Mutating an antibody against a Saccharomonospora TUDOR domain protein

The target is a hypervirulence associated protein TUDOR domain-containing protein from Saccharomonospora, possibly just one domain of it. The antibody's site spans several strands and neighboring loops.

Target sequence: MAEFKKGDRVRWEAGNQSSVGTVEEKITSDTEAGGRTVKASKEHPQYLVRSEKTGKTAVHHPDKLHRVD

Starting antibody Fv: VH: QVQLQQPGTELVKPGASVKLSCKASGYTSTKVFFHWVKQRPGQGLEWIGHIYLEDGDTNYNEKFKRMATLTVDKSSSTAYMQLSSLTSEDSAVYYCARATYIQPYILRYWGQGTSVTVSS VL: EIQMTQTTSSLSASLGDRVTISCRASQDIIELLNWYQQKPDGTVKLLIYYADKLQSGVPSRFSGSGSGTDYSLTISNLEQEDIATYFCQQHLRNSPTFGGGTKLEIK

Predicted starting complex, target first:
Amino acid sequence: MAEFKKGDRVRWEAGNQSSVGTVEEKITSDTEAGGRTVKASKEHPQYLVRSEKTGKTAVHHPDKLHRVD
Amino acid sequence: QVQLQQPGTELVKPGASVKLSCKASGYTSTKVFFHWVKQRPGQGLEWIGHIYLEDGDTNYNEKFKRMATLTVDKSSSTAYMQLSSLTSEDSAVYYCARATYIQPYILRYWGQGTSVTVSS
Amino acid sequence: EIQMTQTTSSLSASLGDRVTISCRASQDIIELLNWYQQKPDGTVKLLIYYADKLQSGVPSRFSGSGSGTDYSLTISNLEQEDIATYFCQQHLRNSPTFGGGTKLEIK
Repeated sequence: MAEFKKGDRVRWEAGNQSSVGTVEEKITSDTEAGGRTVKASKEHPQYLVRSEKTGKTAVHHPDKLHRVD
Repeated sequence: QVQLQQPGTELVKPGASVKLSCKASGYTSTKVFFHWVKQRPGQGLEWIGHIYLEDGDTNYNEKFKRMATLTVDKSSSTAYMQLSSLTSEDSAVYYCARATYIQPYILRYWGQGTSVTVSS
Repeated sequence: EIQMTQTTSSLSASLGDRVTISCRASQDIIELLNWYQQKPDGTVKLLIYYADKLQSGVPSRFSGSGSGTDYSLTISNLEQEDIATYFCQQHLRNSPTFGGGTKLEIK
């Protein structure tokens, strides 16, 4: 399972578009984020990311995120 | 409003080092990247690297990694680039530029550049 | 490394003309492309970011377009102050690269 930290630059797919942005938060418990209820734990974390292009946030599983090199 | 201040010229002997400065003034945040860009006379732009002002984290173009060293002084909002073992190929204008944390490769503000001349 | 190609190194046009400057990437860069203007005195400023977004303070006669590997900067109604060299820059990778530049002159 890939692990990310705040400040990592990442790429993901959203709809028919690719996005690039920054990890803002690792989410390790159930919470409200990215405009929805997020189910997460330390074993199954999710990540709040912010798009560089739109400035909007989204929450994604680590398997949907790819580190930009 | 934001201004990046660079010295105008540096004259350096082959084999020596030089430390270039880039001071941000105006309203500034520490959540910014300083970038450095090289331009030889009549040539295009080459990205050297950037440094995050808040924590000093760096990323380099592999081409320049062995000769360029980036540092910052957080308290003065000043970025530095040391260039080592200079040759005539290093004679160029060196720009600094600034980007925000969330858009780290959009270079919104540019200094006027420092002209470095390496001559025997 | 992603190579950026501006095949036109120099371009002449008349005042009032519409000018298009092209930039091609060696791979799909998903519109992560900026345009910069370098005046003859060496002053550099950002014109366009994310292929088509106009930077604050830049005149609306500048516009950007493109997708995938092919991008363009358009200057409508060319003015004297538009004498400059124009560079594209990709930022898909954490080592951005610039095109070779297109020098624009007024006839």

On the target, the strands contribute G7, R9, R11, S18, V20, T22, R50 and S51, and the loops contribute E52, K53, V68 and D69. Numbering runs sequentially along each chain and follows no antibody scheme. All structures and outcomes here are computed predictions about the interface, not measurements. Each mutant is made from, and compared with, the parent sequence, meaning the best design so far.

Light-chain N94, in CDR-L3, hydrogen-bonds to target R9 and the V68 backbone, rests against V68 and D69, and pairs its own backbone with that of D69. Would the N94S mutant lose grip on the target? Yes, its predicted grip loosens greatly, and no reliable bound arrangement emerges. Serine is polar too, but probably too short to bridge the same partners.

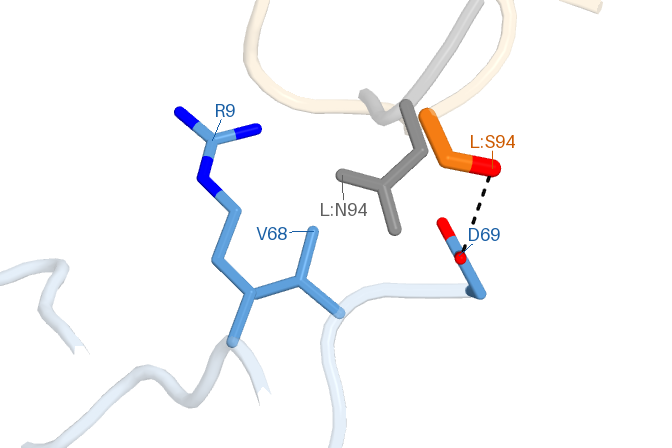
Light-chain N94S is shown with the old side chain in gray, the new one in orange, and target R9, V68 and D69 in blue. The close-ups each come from a single predicted structure, whose polar contacts are dashed; a bond that most other predictions lack is treated as absent in the text.

Heavy-chain I102, in CDR-H3, lies against target R50. What would you expect I102V to do to binding strength, if anything? Probably nothing: the prediction is about level, and the parent sequence stays. Valine only grazes target R50 and E52, while light-chain I30 picks up contact with target R11. The extra carbon of isoleucine appears to matter little.

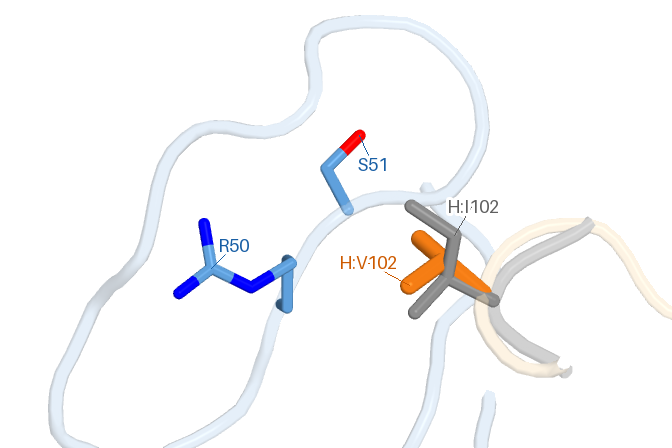
Heavy-chain I102V is shown beside target R50 and S51.

Heavy-chain Y105, also in CDR-H3, leans on target R9. Is the Y105Q mutant a stronger binder than the parent sequence, or a weaker one? A much weaker one in the prediction, which cannot place the antibody with confidence. Arginine offers a flat face and a hydrocarbon stem to nonpolar neighbors, and a flexible, polar glutamine may cover these poorly.

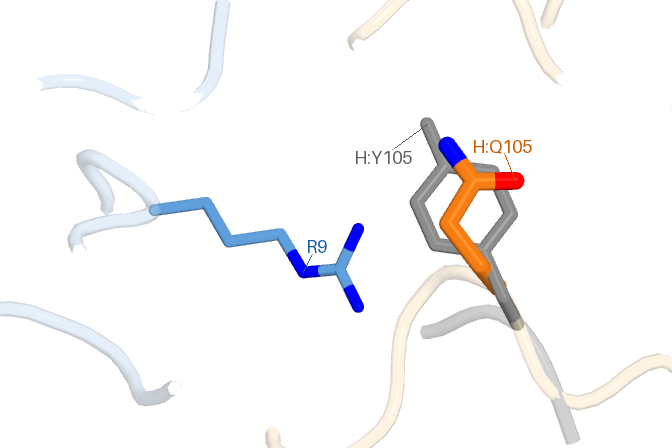
Heavy-chain Y105Q is shown with target R9.

Heavy-chain Y101 in CDR-H3 sits against target G7 and T22 and hydrogen-bonds to the G7 backbone. In the model, does Y101M tighten or loosen the complex? It loosens it greatly, leaving the binding geometry uncertain. Glycine leaves the strand's backbone accessible, and methionine probably fits there less well because it has neither a flat ring nor a hydroxyl.

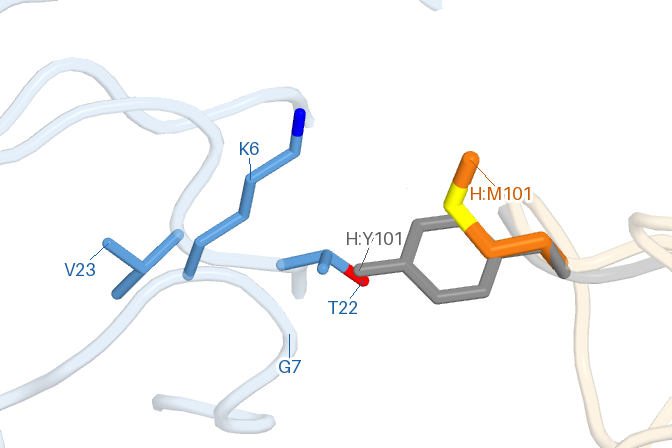
Heavy-chain Y101M appears with target K6, G7, T22 and V23.

If heavy-chain Y105, the neighbor of target R9, took the mutation Y105L, would the antibody lose grip? No, its modelled grip stays about the same, and the parent sequence is retained. Leucine makes only glancing contact with R9. Set beside the glutamine result, this suggests that nonpolar bulk matters more here than an aromatic ring or close contact with the arginine.

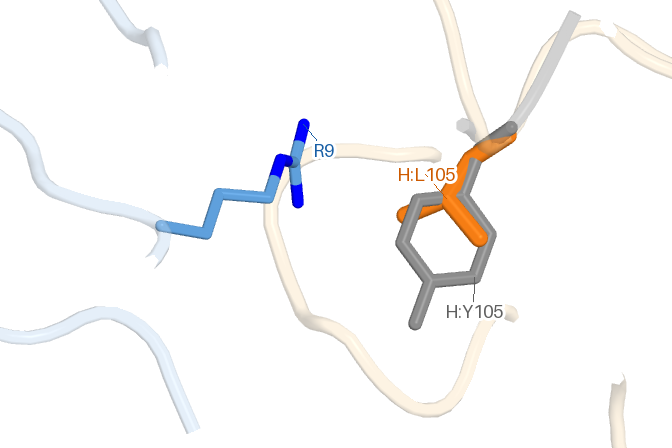
Heavy-chain Y105L appears beside target R9.

Heavy-chain Y101W puts a larger ring where tyrosine meets target G7 and T22. What should that do to binding? It is predicted to weaken it severely, and the mutant has no dependable placement on the target. Since methionine also fares badly, the position seems to need tyrosine's particular shape or its hydroxyl, beyond simply being hydrophobic or aromatic.

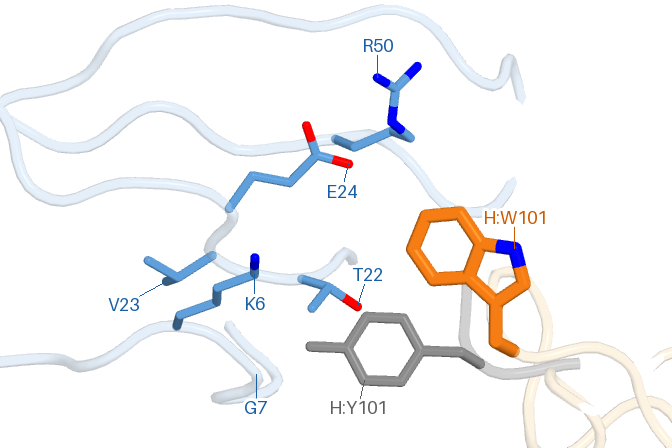
Heavy-chain Y101W is drawn with target K6, G7, T22, V23, E24 and R50.

Light-chain Y50, in CDR-L2, lies along target E52 and K53 and hydrogen-bonds to the E52 backbone. Which better describes the Y50H mutant, a stronger binder or a weaker one? Neither; it is predicted to bind about equally, so tyrosine stays. Histidine keeps only the contact with target K53, which also gains a backbone hydrogen bond from light-chain I30 and contact with light-chain L32. These additions may offset what is lost at target E52.

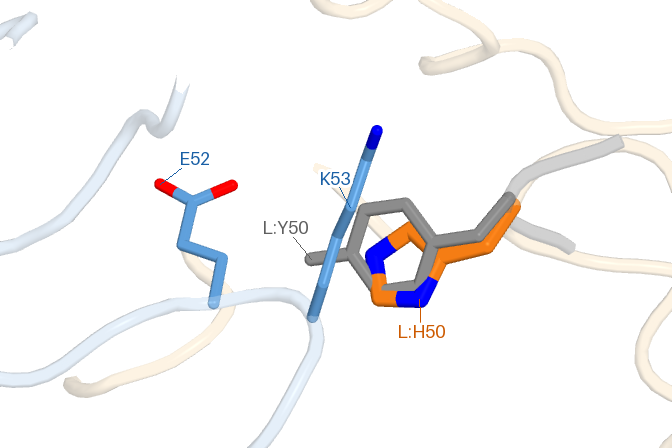
Light-chain Y50H is shown with target E52 and K53.

Light-chain L92, in CDR-L3, just brushes target R9, R11, V20 and V68. Does L92D tighten or loosen the modelled complex? It loosens it sharply, and no trustworthy bound structure results. An acid near two arginines might look attractive, but the patch also holds two valines. Aspartate may be too short to form a salt bridge that repays the cost of partly burying its charge.

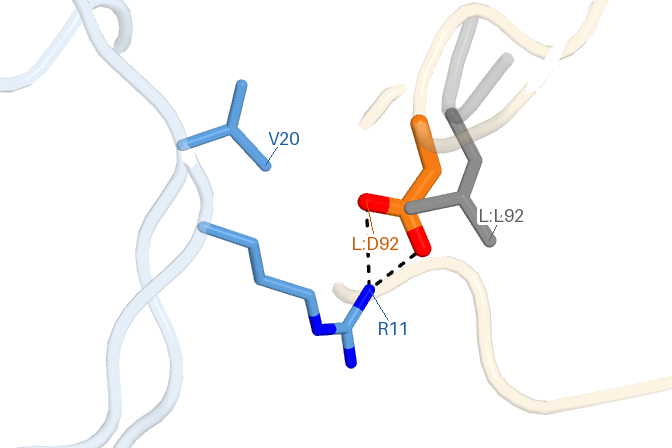
Light-chain L92D is drawn beside target R11 and V20.

Heavy-chain D55, in CDR-H2, has no consistent contact with the target. Would the D55E mutant lose grip? No, its computed grip tightens, and it becomes the parent sequence. Glutamate makes no lasting contact either, although light-chain I30 now meets target R11. That same contact brings no gain in the heavy-chain I102V mutant, so the contacts do not really explain this result.

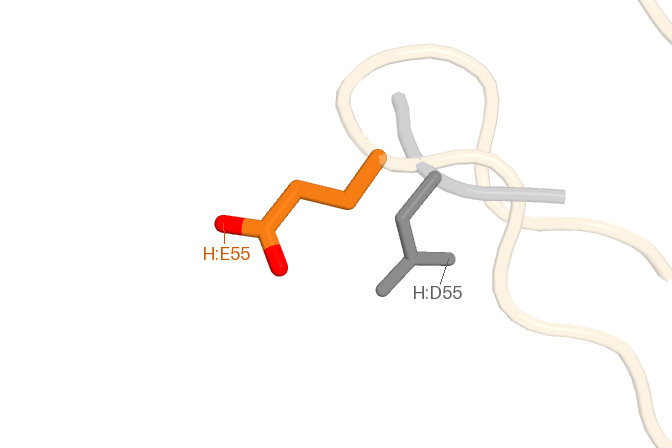
Heavy-chain D55E is shown with no target residue near enough to draw.

Heavy-chain Q103, in CDR-H3, rests on target E52 and hydrogen-bonds to its backbone. What would you expect Q103N to do to binding strength? Weaken it, according to the prediction. Asparagine keeps the hydrogen bond but no longer nestles against E52, and light-chain I30 loses contact with target R11. The shorter side chain may need a small shift of the loop to reach its partner.

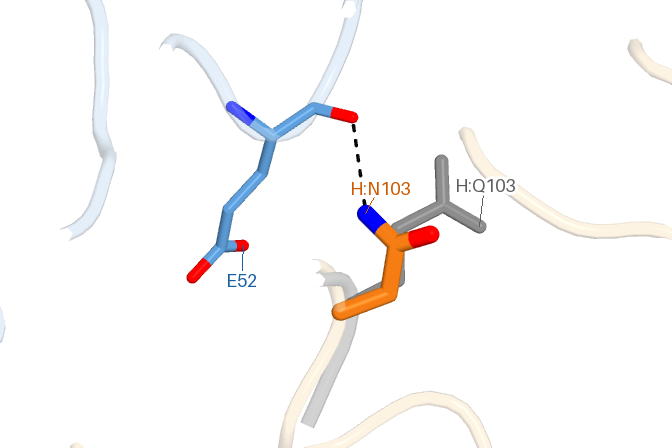
Heavy-chain Q103N appears with target E52.

Light-chain L32, in CDR-L1, presses against target V20. Is the L32K mutant a stronger or a weaker binder than the parent sequence? A far weaker one in the model, which finds no convincing way to seat it. The likely cause is the replacement of a hydrophobic pairing with a positive charge, on a site already rich in arginine and lysine.

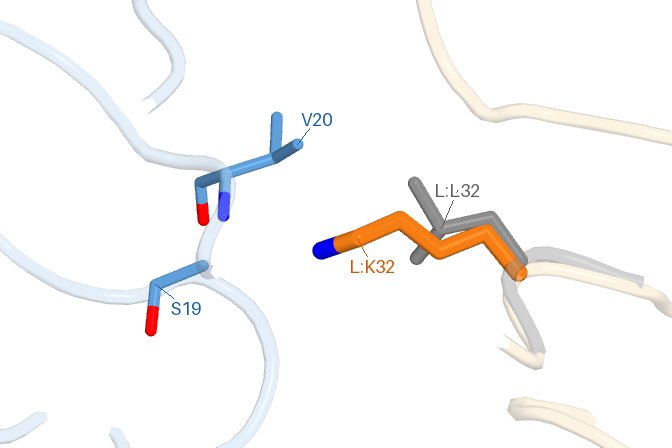
Light-chain L32K, laid onto the parent's pose, is shown with target S19 and V20.

Light-chain Y50K replaces the ring that touches target E52 and K53 with a flexible, charged chain. In the model, does this tighten or loosen the complex? It loosens it greatly, and the antibody's position becomes uncertain. Lysine could in principle pair with target E52, but it would also approach target K53. Given that histidine is tolerated, losing the ring, adding the charge or both may be responsible.

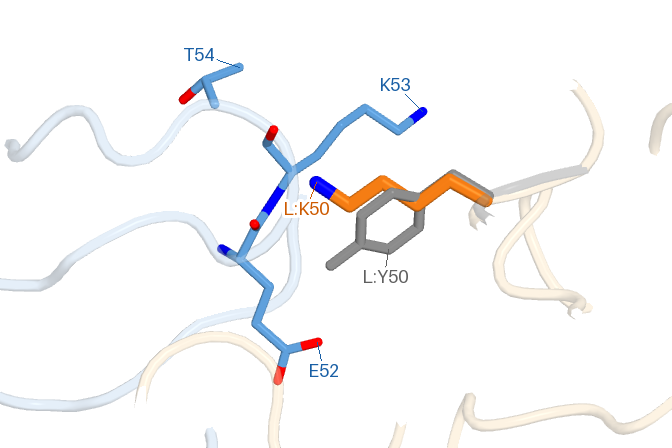
Light-chain Y50K, laid onto the parent's pose, is shown with target E52, K53 and T54.

Heavy-chain Y105E places an acid where tyrosine leans on target R9. Would this mutant lose grip? Yes, its predicted grip loosens drastically, with no well-defined complex to inspect. The chance of a salt bridge is apparently not enough. Glutamate and glutamine both do poorly while leucine holds level, which points to a need for nonpolar bulk, perhaps partly to support the antibody's own loop.

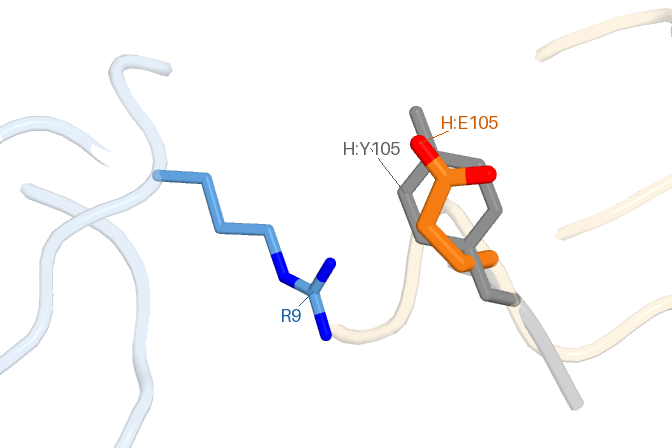
Heavy-chain Y105E is drawn with target R9.

Light-chain L92F introduces an aromatic ring where leucine skims target R9, R11, V20 and V68. What should happen to binding strength? It is predicted to rise greatly, and the mutation joins heavy-chain D55E in the parent sequence. Phenylalanine settles against target R11. Light-chain H91 adds a hydrogen bond to target R9, and light-chain Y50 moves its hydrogen bond from the backbone of target E52 to the side chain. The ring probably fills space that leucine and aspartate cannot, and may form a cation–π interaction, in which its face attracts arginine's positive charge.

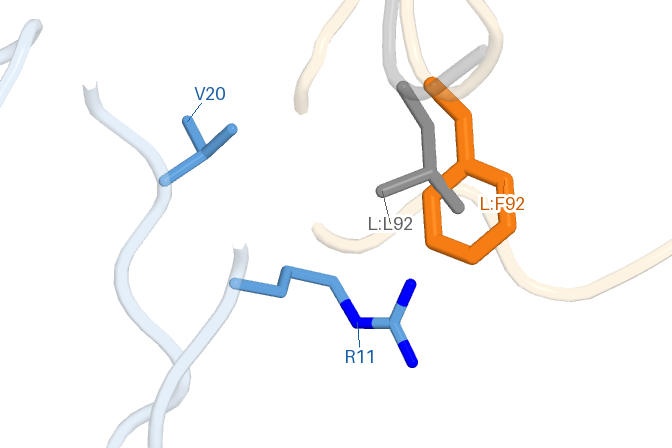
Light-chain L92F appears with target R11 and V20.

Heavy-chain P104, in CDR-H3, sits against target E52. Which better describes the P104R mutant, a stronger binder or a weaker one? A stronger binder by prediction, and the mutation is carried forward. Arginine hydrogen-bonds to target T22 and the G7 backbone. Heavy-chain I102 takes over from Q103 in resting on target E52, while light-chain H91 loses its added bond to target R9. The benefit seems to come from arginine's reach and hydrogen-bond donors, since no salt bridge to E52 appears.

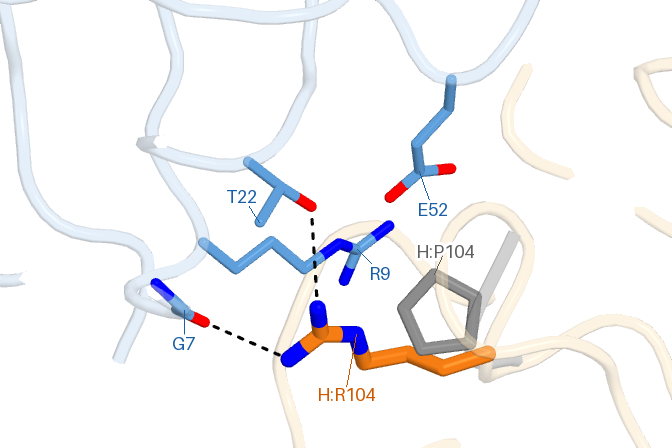
Heavy-chain P104R is shown with target G7, R9, T22 and E52.

Light-chain Y50 now hydrogen-bonds to the side chain of target E52 while lying against E52 and K53. Does Y50W tighten or loosen the modelled complex? It loosens it. Tryptophan still touches both residues and also reaches target V20, but the hydrogen bond is gone, and light-chain K53 sits close to the like charge of target K53. Histidine does without a bond to E52 in an earlier parent sequence, so bulk and repulsion may matter as much as the lost bond.

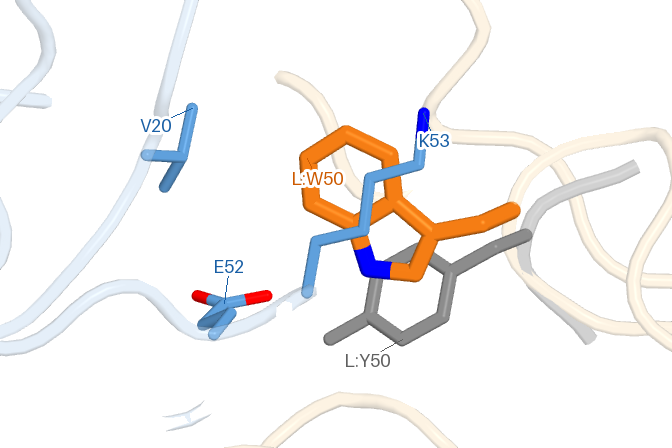
Light-chain Y50W is drawn with target V20, E52 and K53.

Light-chain N94 still holds its hydrogen bonds to target R9, V68 and D69. If N94S were made in the current parent sequence, would the antibody lose grip? Yes, its predicted grip loosens, though less severely than in the starting design. This time the complex can be modelled, but serine keeps no regular contact with the target. That fits the idea that it is too short, while the mutations gained since may help hold the antibody in place.

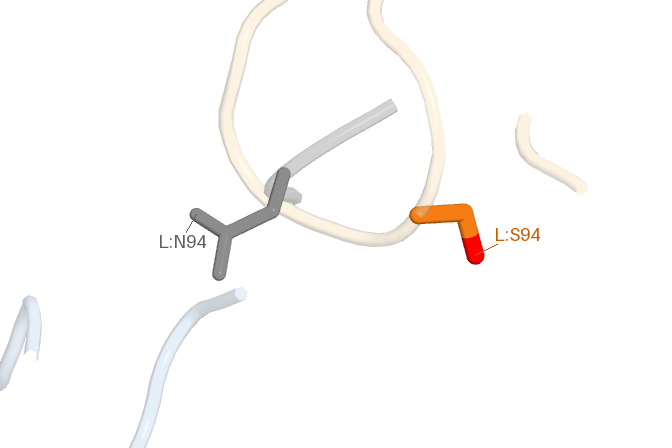
Light-chain N94S is shown with the parent laid onto the mutant's pose and no target residue near enough to draw.

The best design overall carries heavy-chain D55E and P104R together with light-chain L92F. It is predicted to bind far better than the starting antibody, and its interface is modelled with confidence.

Final antibody Fv: VH: QVQLQQPGTELVKPGASVKLSCKASGYTSTKVFFHWVKQRPGQGLEWIGHIYLEEGDTNYNEKFKRMATLTVDKSSSTAYMQLSSLTSEDSAVYYCARATYIQRYILRYWGQGTSVTVSS VL: EIQMTQTTSSLSASLGDRVTISCRASQDIIELLNWYQQKPDGTVKLLIYYADKLQSGVPSRFSGSGSGTDYSLTISNLEQEDIATYFCQQHFRNSPTFGGGTKLEIK

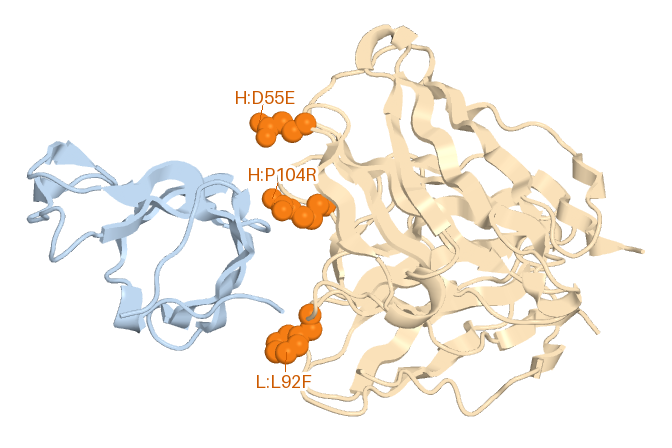
The whole final complex shows the target in pale blue and the antibody in pale orange, with the side chains changed from the start as orange spheres.

What, then, does this target want from a binder? In the light chain, the predictions favor phenylalanine at 92 against target R11, and asparagine at 94 to link target R9, V68 and D69. They favor hydrophobic leucine at light-chain 32 over target V20, and a moderately sized ring, tyrosine or histidine, at light-chain 50 beside target K53.

In the heavy chain, they favor tyrosine at 101 and arginine at 104 by the target strands. In the final model, Y101 rests on target T22, while R104 supplies the hydrogen bonds to target G7 and T22. Glutamine is preferred to asparagine at heavy-chain 103, by the backbone of target E52. There is more freedom at heavy-chain 102, which accepts isoleucine or valine, and at 105, which accepts tyrosine or leucine. Glutamate is favored at heavy-chain 55, for reasons that remain unclear.

The predictions argue against shortening light-chain N94, enlarging either heavy-chain Y101 or light-chain Y50 to tryptophan, and putting methionine at heavy-chain 101 or glutamine at 105. Most consistently, they disfavor swapping an interface leucine or tyrosine for a charged residue, even when an opposite charge lies nearby. Charged as this site is, the models favor meeting it with well-fitted rings, nonpolar surfaces and hydrogen bonds to its exposed backbone.